# Editing a nanobody against a YlxR family protein

The target was a YlxR family protein from Anaerolineae: MSGPTKRSRRPKHVPQRTCVVCREKTDKRQLTRIVYNDDVGVVVDPTGKLHGRGAYLCRKPTCWQKMAQGTVLDHALRTAIPPETKAELLHHYQTRLAIQPESVTGG

The starting nanobody, numbered sequentially rather than by an antibody scheme, was: QVQLVESGGGLVQAGDSLRLACAASGITLSTYAMGWFRQAPGKEREYIARIRSLSGSTYYADSVKGRYTISRDNAKNTAYLQMNSLKPEDTANYYCAATTGLGILLYEEDYDYWGQGTQVTVSS

Predicted structure:
């Protein structure tokens, strides 16, 4: 008698990225890409198509608050980000992203 | 209720200047990014310029660089588009738009509120 078959089915590769603040990995669709681009500056890039150095933030409000209060995003994008731009990013989060509950991780 | 009302359009001759205004009510523009778009007859609406809410950063379409200037006056809750050296190809209906988002701000879907438009006609 053969032993029990314990095939572990590997899931198809799901693109994952790391939040630059909390360092948790999750499905990149649960993350917000922020990009530094020489033409348009620091922006939220919802399509992932904009050329430039990018970083990802999860939907946790504490991560966006820490981003606005510190320099983690500056280091990730290798550019100095003025306080006004961090305020614009936080305002984007508060008005466009924060209405959804924190996403279940582990896509 | 949010309203954006464009004004300042009209008929001018090539080489003239014109200043458009976009007066807002129902929102406080100081926390909004503002954009200008235009639509010529038979064409799709095209991006012109945008200005960010707090940083004041601007970005212009290549077709208008050096001729157009976007600005804002938060005390008057109004955005402006100064248009210099106007050409017949600048003839279009001009729309202002506003958003709290910090997307790329070059596309119509980046904006939440839209004005009804003001017509600019540049005769040769």
């Amino acid at each position: 008698m053969s032993g029990p078959t314990k095939r572990s089915r590997r899931p198809k590769h799901v693109p994952q990225r790391t939040c630059v603040v909390c360092r948790e990995k999750t499905d990149k669709r649960q993350l917000t890409r922020i990009v530094y681009n020489d033409d348009v500056g620091v922006v939220v890039d919802p399509t992932g198509k904009l050329h430039g150095r990018g970083a990802y933030l999860c939907r946790k409000p504490t991560c966006w608050q820490k981003m606005a209060q510190g320099t983690v995003l500056d280091h990730a994008l290798r550019t100095a980000i003025p306080p006004e731009t961090k305020a614009e990013l936080l305002h984007h989060y508060q008005t466009r992203l924060a209405i959804q509950p924190e996403s279940v991780t582990g896509g | 209720q949010v309203q954006l009302v464009e004004s300042g359009g009209g008929l001018v001759q090539a080489g003239d200047s014109l200043r458009l205004a976009c007066a807002a009510s129902g929102i406080t523009l100081s926390t909004y990014a503002m954009g200008w778009f235009r639509q010529a007859p038979g064409k799709e609406r095209e991006y012109i310029a945008r200005i960010r809410s707090l940083s004041g950063s601007t970005y212009y379409a290549d077709s208008v660089k050096g001729r157009y200037t976007i600005s804002r006056d938060n005390a008057k809750n109004t955005a402006y588009l100064q248009m210099n050296s106007l050409k017949p190809e600048d003839t279009a209906n001009y729309y202002c738009a506003a958003t709290t988002g910090l997307g790329i701000l070059l596309y119509e879907e980046d904006y939440d509120y839209w004005g009804q438009g003001t017509q600019v006609t540049v005769s040769s």

All structures and binding effects described here were computed, and none has been checked by experiment.

## Mutant 1: R52→Y

R52→Y, in CDR2, gave a far poorer predicted binder than the starting design, which remained the incumbent. The arginine had hydrogen-bonded to the backbone of target V40 and V42 and formed a salt bridge with target E88. Tyrosine has neither its charge nor its several hydrogen-bond donors, a likely reason for the drop, although the mutant could not be placed reliably on the target.

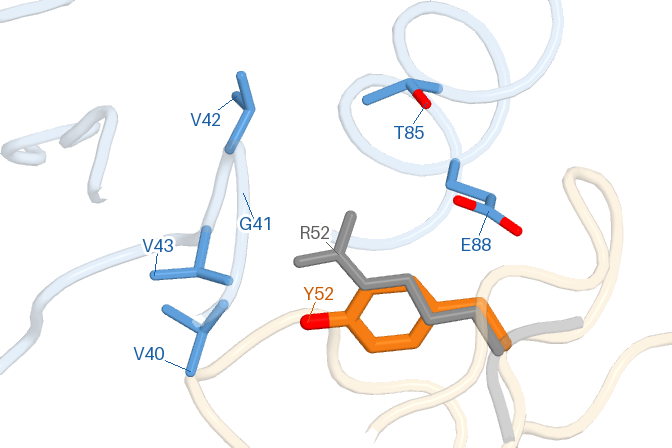
R52→Y, with the old side chain in gray, the new one in orange and target residues including V40, V42 and E88 in blue. The close-ups each come from a single predicted structure, whose polar contacts are dashed; only those that persist from model to model count as bonds in the text.

## Mutant 2: R52→Y and L54→F

Pairing R52→Y with its CDR2 neighbor L54→F also scored far below the incumbent. Y52 rested against target V43 but replaced none of the arginine's polar bonds. F54 kept the leucine's contacts with target A87 and E88 and extended to E84 and H91. Whatever that extra surface offered, it apparently could not make up for the missing arginine.

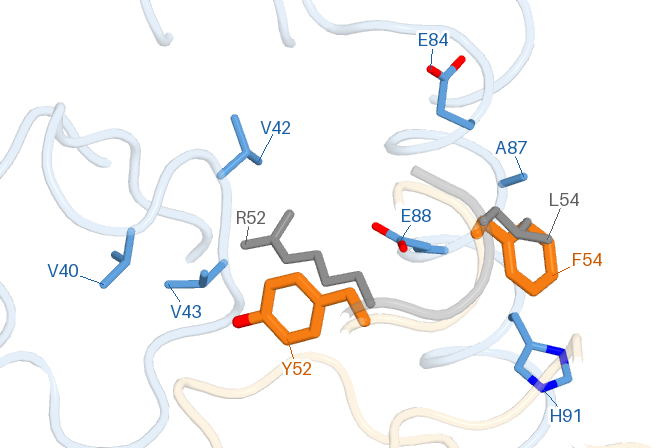
R52→Y and L54→F beside target V40, V42, V43, E84, A87, E88 and H91.

## Mutant 3: R52→N and G103→Y

With R52→N in CDR2 and G103→Y in CDR3, the nanobody was predicted to bind much worse. The short, neutral asparagine only grazed target E88, leaving the salt bridge and backbone bonds unmade. Y103 filled space against target V44, P46 and H92, and binder L106 met target V40. The losses at position 52 seemed the likelier cause, though this pair alone could not separate the edits.

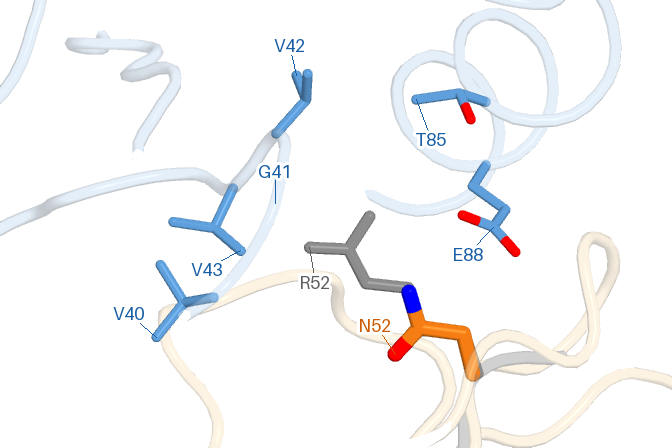
R52→N near target V40 through V43, T85 and E88.

## Mutant 4: L54→F

On its own, L54→F was predicted to be helpful, and this mutant became the incumbent. The backbone hydrogen bond to target E88 survived, as did the contacts with A87 and E88, while the ring also reached E84 and H91. These target residues lie on successive turns of a helix, whose face a broad aromatic side chain probably covered better than leucine. The result also pointed to R52→Y as the damaging edit in mutant 2.

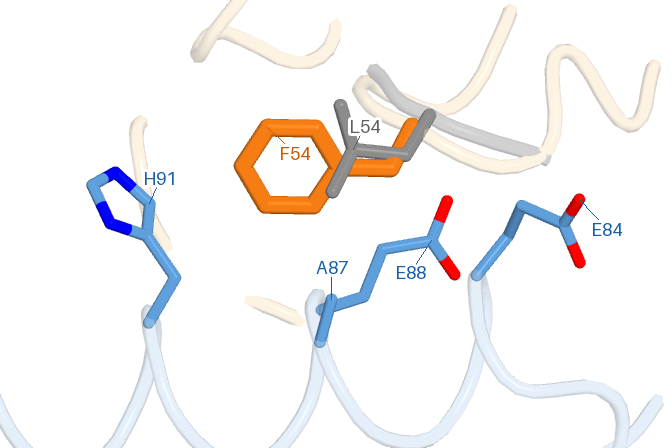
L54→F alongside target E84, A87, E88 and H91.

## Mutant 5: R50→K

The CDR2 edit R50→K was expected to reduce affinity and was not kept. Binder R50 had donated a hydrogen bond to the backbone of target V40, which lysine hardly reached. Binder I104 gained contact with that valine, while binder Y59 lost target D39. Since the charge was unchanged, arginine's reach and bonding geometry were probably what mattered.

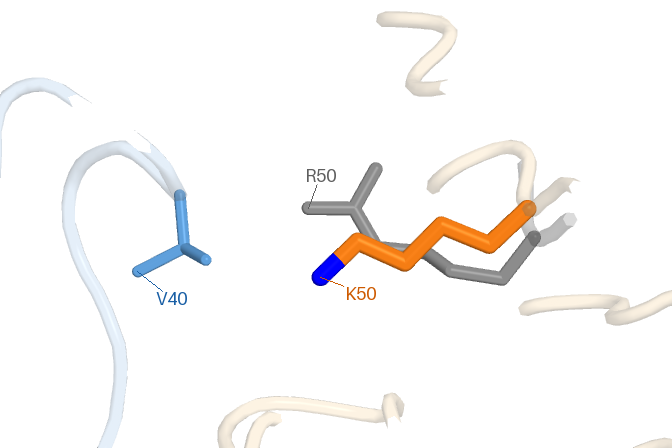
R50→K next to target V40.

## Mutant 6: T100→I

T100→I, in CDR3, scored far below the incumbent. Isoleucine still sat against target H91 and T95, but without a hydroxyl it lost the hydrogen bond to T95. The backbone of binder T31 also lost its bond to target H91. Both side chains are beta-branched, so the result suggested that this site needed threonine's polar group or its smaller size.

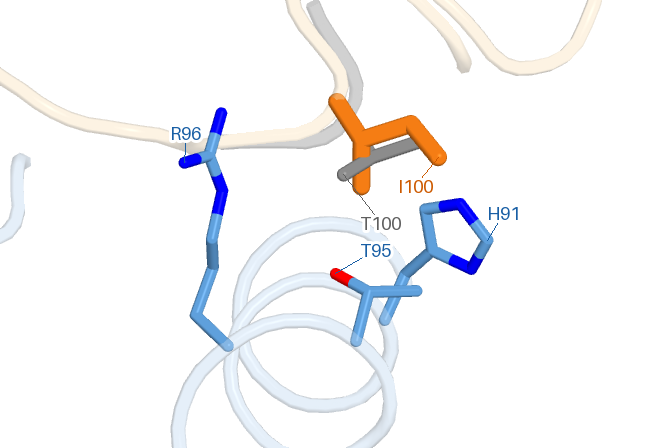
T100→I with target H91, T95 and R96.

## Mutant 7: G103→Y and Y107→T

Two CDR3 edits, G103→Y and Y107→T, together made a better predicted binder and joined F54 in the incumbent. Glycine had only brushed target V43 and V44, whereas tyrosine lay against target P46, H92 and R96 and hydrogen-bonded to R96. Proline, histidine and arginine are all common partners for an aromatic ring. Nearby, binder I104 picked up target V40, and binder L102 lost its packing against target H92.

Position 107 had no consistent target contact before or after. That made Y103 the more plausible contributor, but the pair did not establish it.

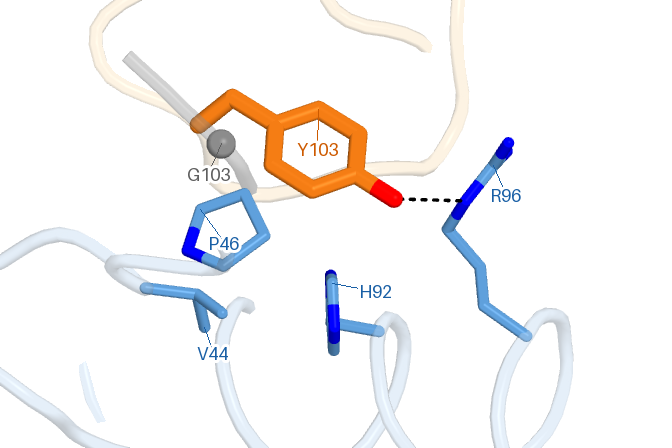
G103→Y among target V44, P46, H92 and R96.

## Mutant 8: Y103→W

Y103→W was predicted to be harmless but no improvement, so tyrosine stayed. Tryptophan kept the contacts with target P46, H92 and R96 and added V44, while giving up the hydrogen bond to R96. Binder L102 regained its packing with target H92. More buried surface may have balanced the lost bond.

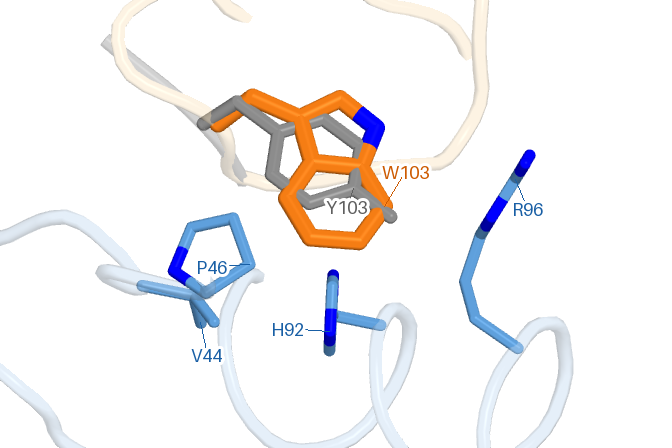
Y103→W with target V44, P46, H92 and R96.

## Mutant 9: T31→D and Y103→I

Combining T31→D in CDR1 with Y103→I was expected to reduce affinity sharply. D31 held the backbone hydrogen bond to target H91 but no longer packed against it. I103 touched target V44 and P46 and fell short of H92 and R96, although binder L102 again leaned on that histidine. Either edit could have done the damage, since each withdrew contacts from the target helix.

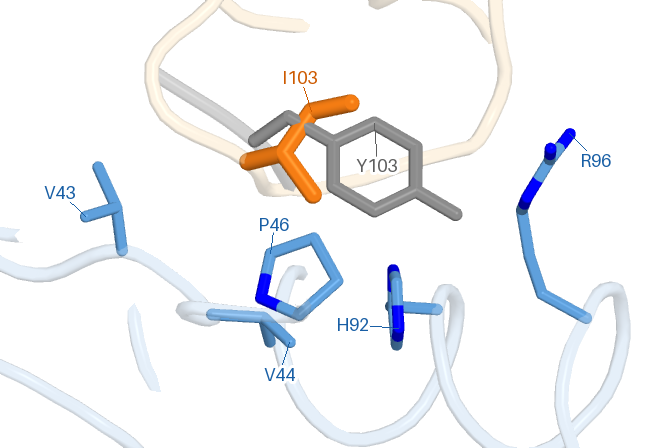
Y103→I near target V43, V44, P46, H92 and R96.

## Mutant 10: F54→I and T100→L

The mutant carrying F54→I and T100→L was a much poorer predicted binder. I54 retained target E84, A87 and E88 but missed H91. L100 stayed against target H91 and T95 without the hydrogen bonds that the incumbent's threonine made to T95 and R96. Packing also disappeared between binder T31 and target H91, and between binder Y103 and target R96. The loss of the hydroxyl echoed mutant 6, though removing the ring at 54 may have contributed.

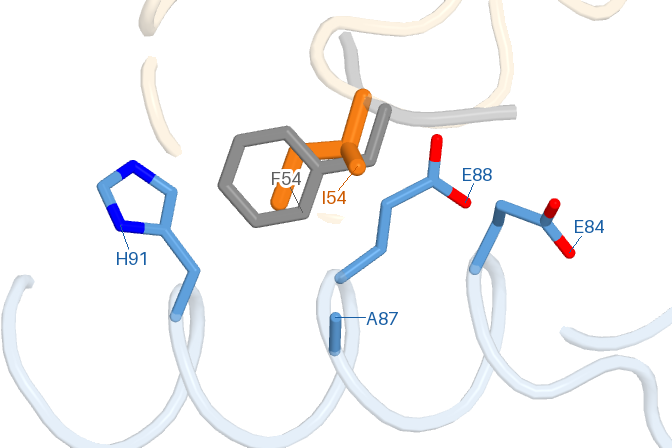
F54→I beside target E84, A87, E88 and H91.

## Mutant 11: S53→R and L106→Y

S53→R in CDR2 plus L106→Y in CDR3 scored far below the incumbent. Both original residues were peripheral, with S53 skimming target E88 and L106 skimming target V40. R53 now pressed against target H91, while Y106 found no lasting partner. Binder T31 lost its packing with that histidine, and binder R52 lost its bonds to the backbone of target V40 and V42, probably a greater cost than the new contacts could repay.

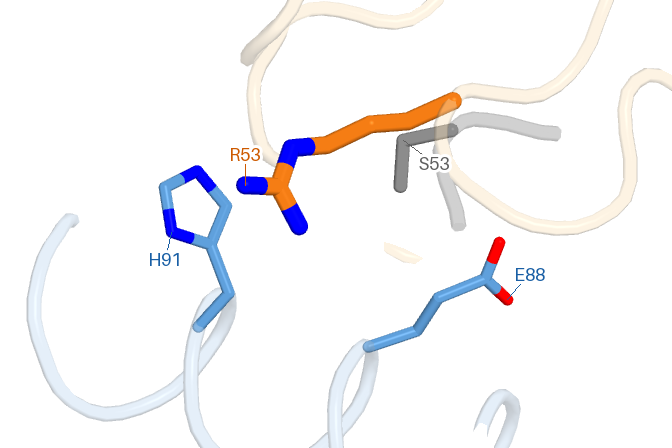
S53→R, from the double mutant, with target E88 and H91.

## Mutant 12: S53→R

Alone, S53→R was again predicted to bind far worse, so the drop did not require L106→Y. The arginine both touched and hydrogen-bonded to target H91, but binder T31 lost its packing there. Binder R52 lost its bond to target V42 and its salt bridge to E88. A long cationic side chain next door seemed to crowd or repel R52, showing how a residue can gain contacts at its neighbors' expense.

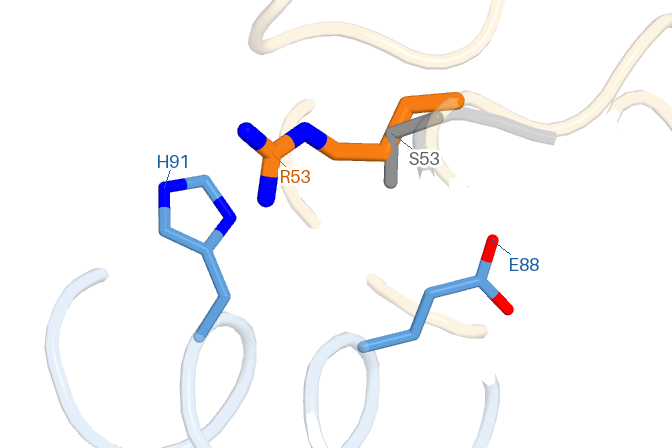
S53→R next to target E88 and H91.

## Mutant 13: I104→P

The CDR3 edit I104→P scored about level with the incumbent and was not carried forward. Proline preserved the contacts with target V40 and L50 and added V43. Binder Y103 gained target V44, and binder L106 reached target V40 as binder Y59 left it. This hydrophobic patch appeared to accept either nonpolar shape.

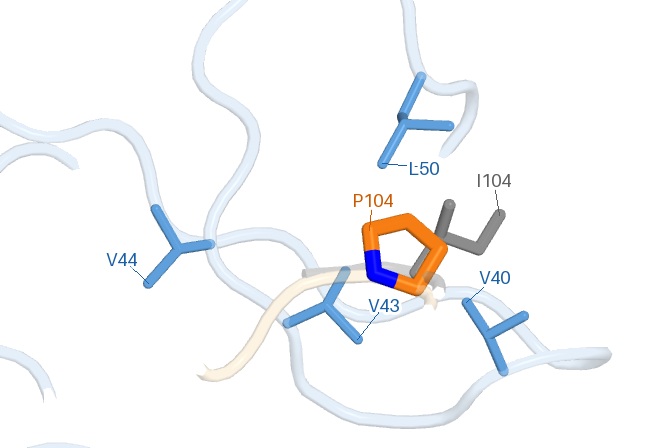
I104→P among target V40, V43, V44 and L50.

## Mutant 14: S53→N and Y59→A

Together, the CDR2 edits S53→N and Y59→A were expected to leave affinity about unchanged, and the incumbent stood. N53 made only glancing contact with target E88 and H91 and, unlike arginine, left the bonds of binder R52 intact. A59 gave up the tyrosine's contacts with target D39 and V40. Binder T31 and F54 lost packing with target H91 and E84 respectively, while binder I104 gained target V43. The contacts did not explain why these losses cost so little, but Y59 looked dispensable in this setting.

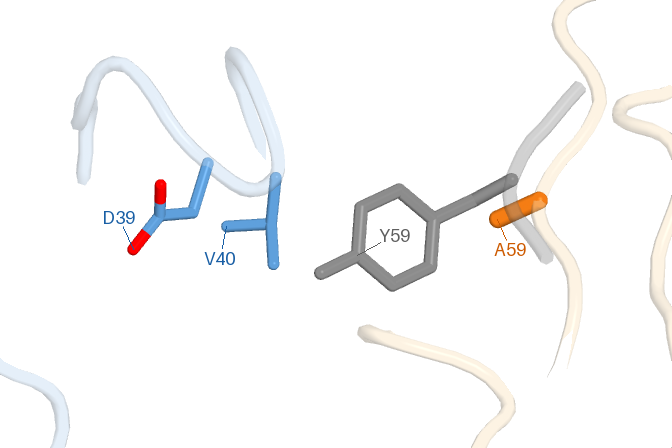
Y59→A beside target D39 and V40.

## Mutant 15: L102→M

L102→M, in CDR3, was predicted to be neutral, and leucine was retained. The main chain at 102 still hydrogen-bonded to the backbone of target V44 and to H92. Methionine kept the contacts with target E88 and L89 and spread to T85 and H92. Binder S53 gained a bond to target E88 as the backbone of binder S55 lost one, and binder R52 let go of the target backbone while keeping its salt bridge. The gains and losses may simply have canceled.

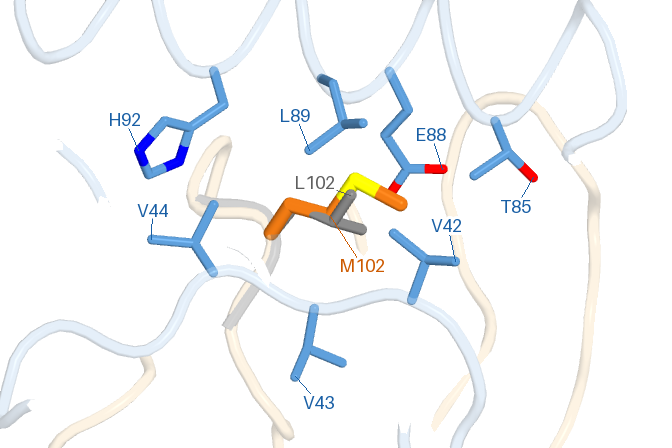
L102→M with target V44, T85, E88, L89 and H92.

## Mutant 16: S53→K and S55→K

The CDR2 pair S53→K and S55→K was predicted to be very harmful. Lysines might seem natural partners for target E88, but K53 lay against it without forming a salt bridge. K55 had no stable target contact, whereas serine had bonded to that glutamate through both backbone and hydroxyl. Binder T31 also lost target H91, and binder F54 lost target E84. The loop probably lacked room for these long, charged side chains, though the blame could not be divided between them.

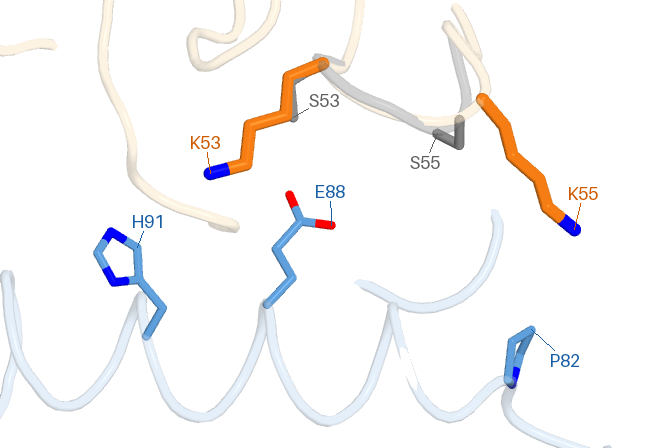
S53→K and S55→K near target P82, E88 and H91, with the old binder superimposed on the new pose.

## Mutant 17: Y103→G

The reversion Y103→G gave a poorer predicted binder, so tyrosine was kept. Glycine returned to faint contact with target V43 and V44, abandoning P46, H92 and R96. Renewed packing between binder L102 and target H92 did not compensate. Because binder T107 stayed in place, this mutant isolated a predicted benefit of Y103.

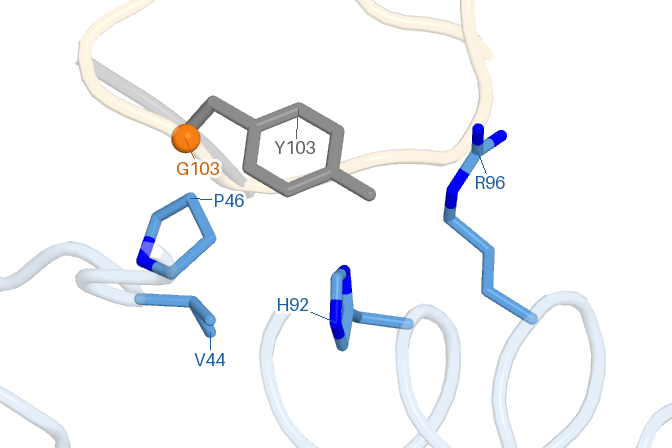
Y103→G with target V44, P46, H92 and R96.

## The final design and what the target favors

The best design was mutant 7, which carried L54→F, G103→Y and Y107→T. It had a confidently modeled interface and was predicted to bind far better than the starting nanobody.

Its sequence was: QVQLVESGGGLVQAGDSLRLACAASGITLSTYAMGWFRQAPGKEREYIARIRSFSGSTYYADSVKGRYTISRDNAKNTAYLQMNSLKPEDTANYYCAATTGLYILLTEEDYDYWGQGTQVTVSS

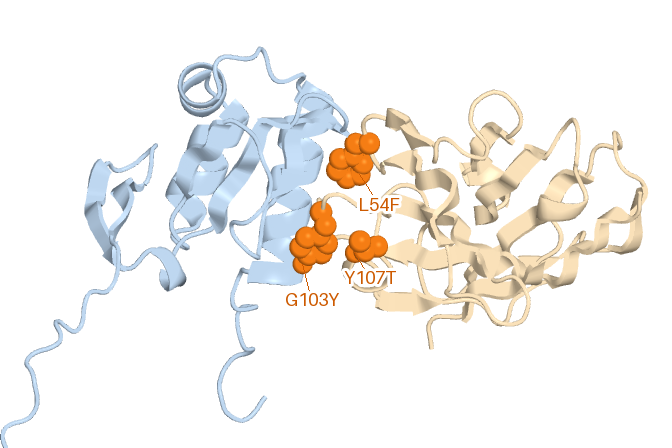
The final complex, with the target in pale blue, the binder in pale orange and the side chains from L54→F, G103→Y and Y107→T as orange spheres.

The predictions favored a binder that gripped both the target's V40–V44 strand and its helix from E84 to R96. On the binder, the polar anchors were R52, linking that strand to target E88, and T100, offering a hydroxyl to target T95 and R96. Arginine was also preferred to lysine at binder position 50. Binder S55 bonded to target E88, and binder D112 formed a salt bridge with target R96, though neither was tested alone.

Around those anchors, the models favored aromatic rings on the binder: phenylalanine at 54 along the helix, and tyrosine or tryptophan at 103 against target P46, H92 and R96. Binder position 102 accepted leucine or methionine, and 104 accepted isoleucine or proline. No separate benefit was shown for T107.

The predictions argued against replacing binder R52, putting a larger hydrophobic residue at 100, removing the ring at 103, or adding long cationic side chains around 53 and 55, where small polar residues fared better.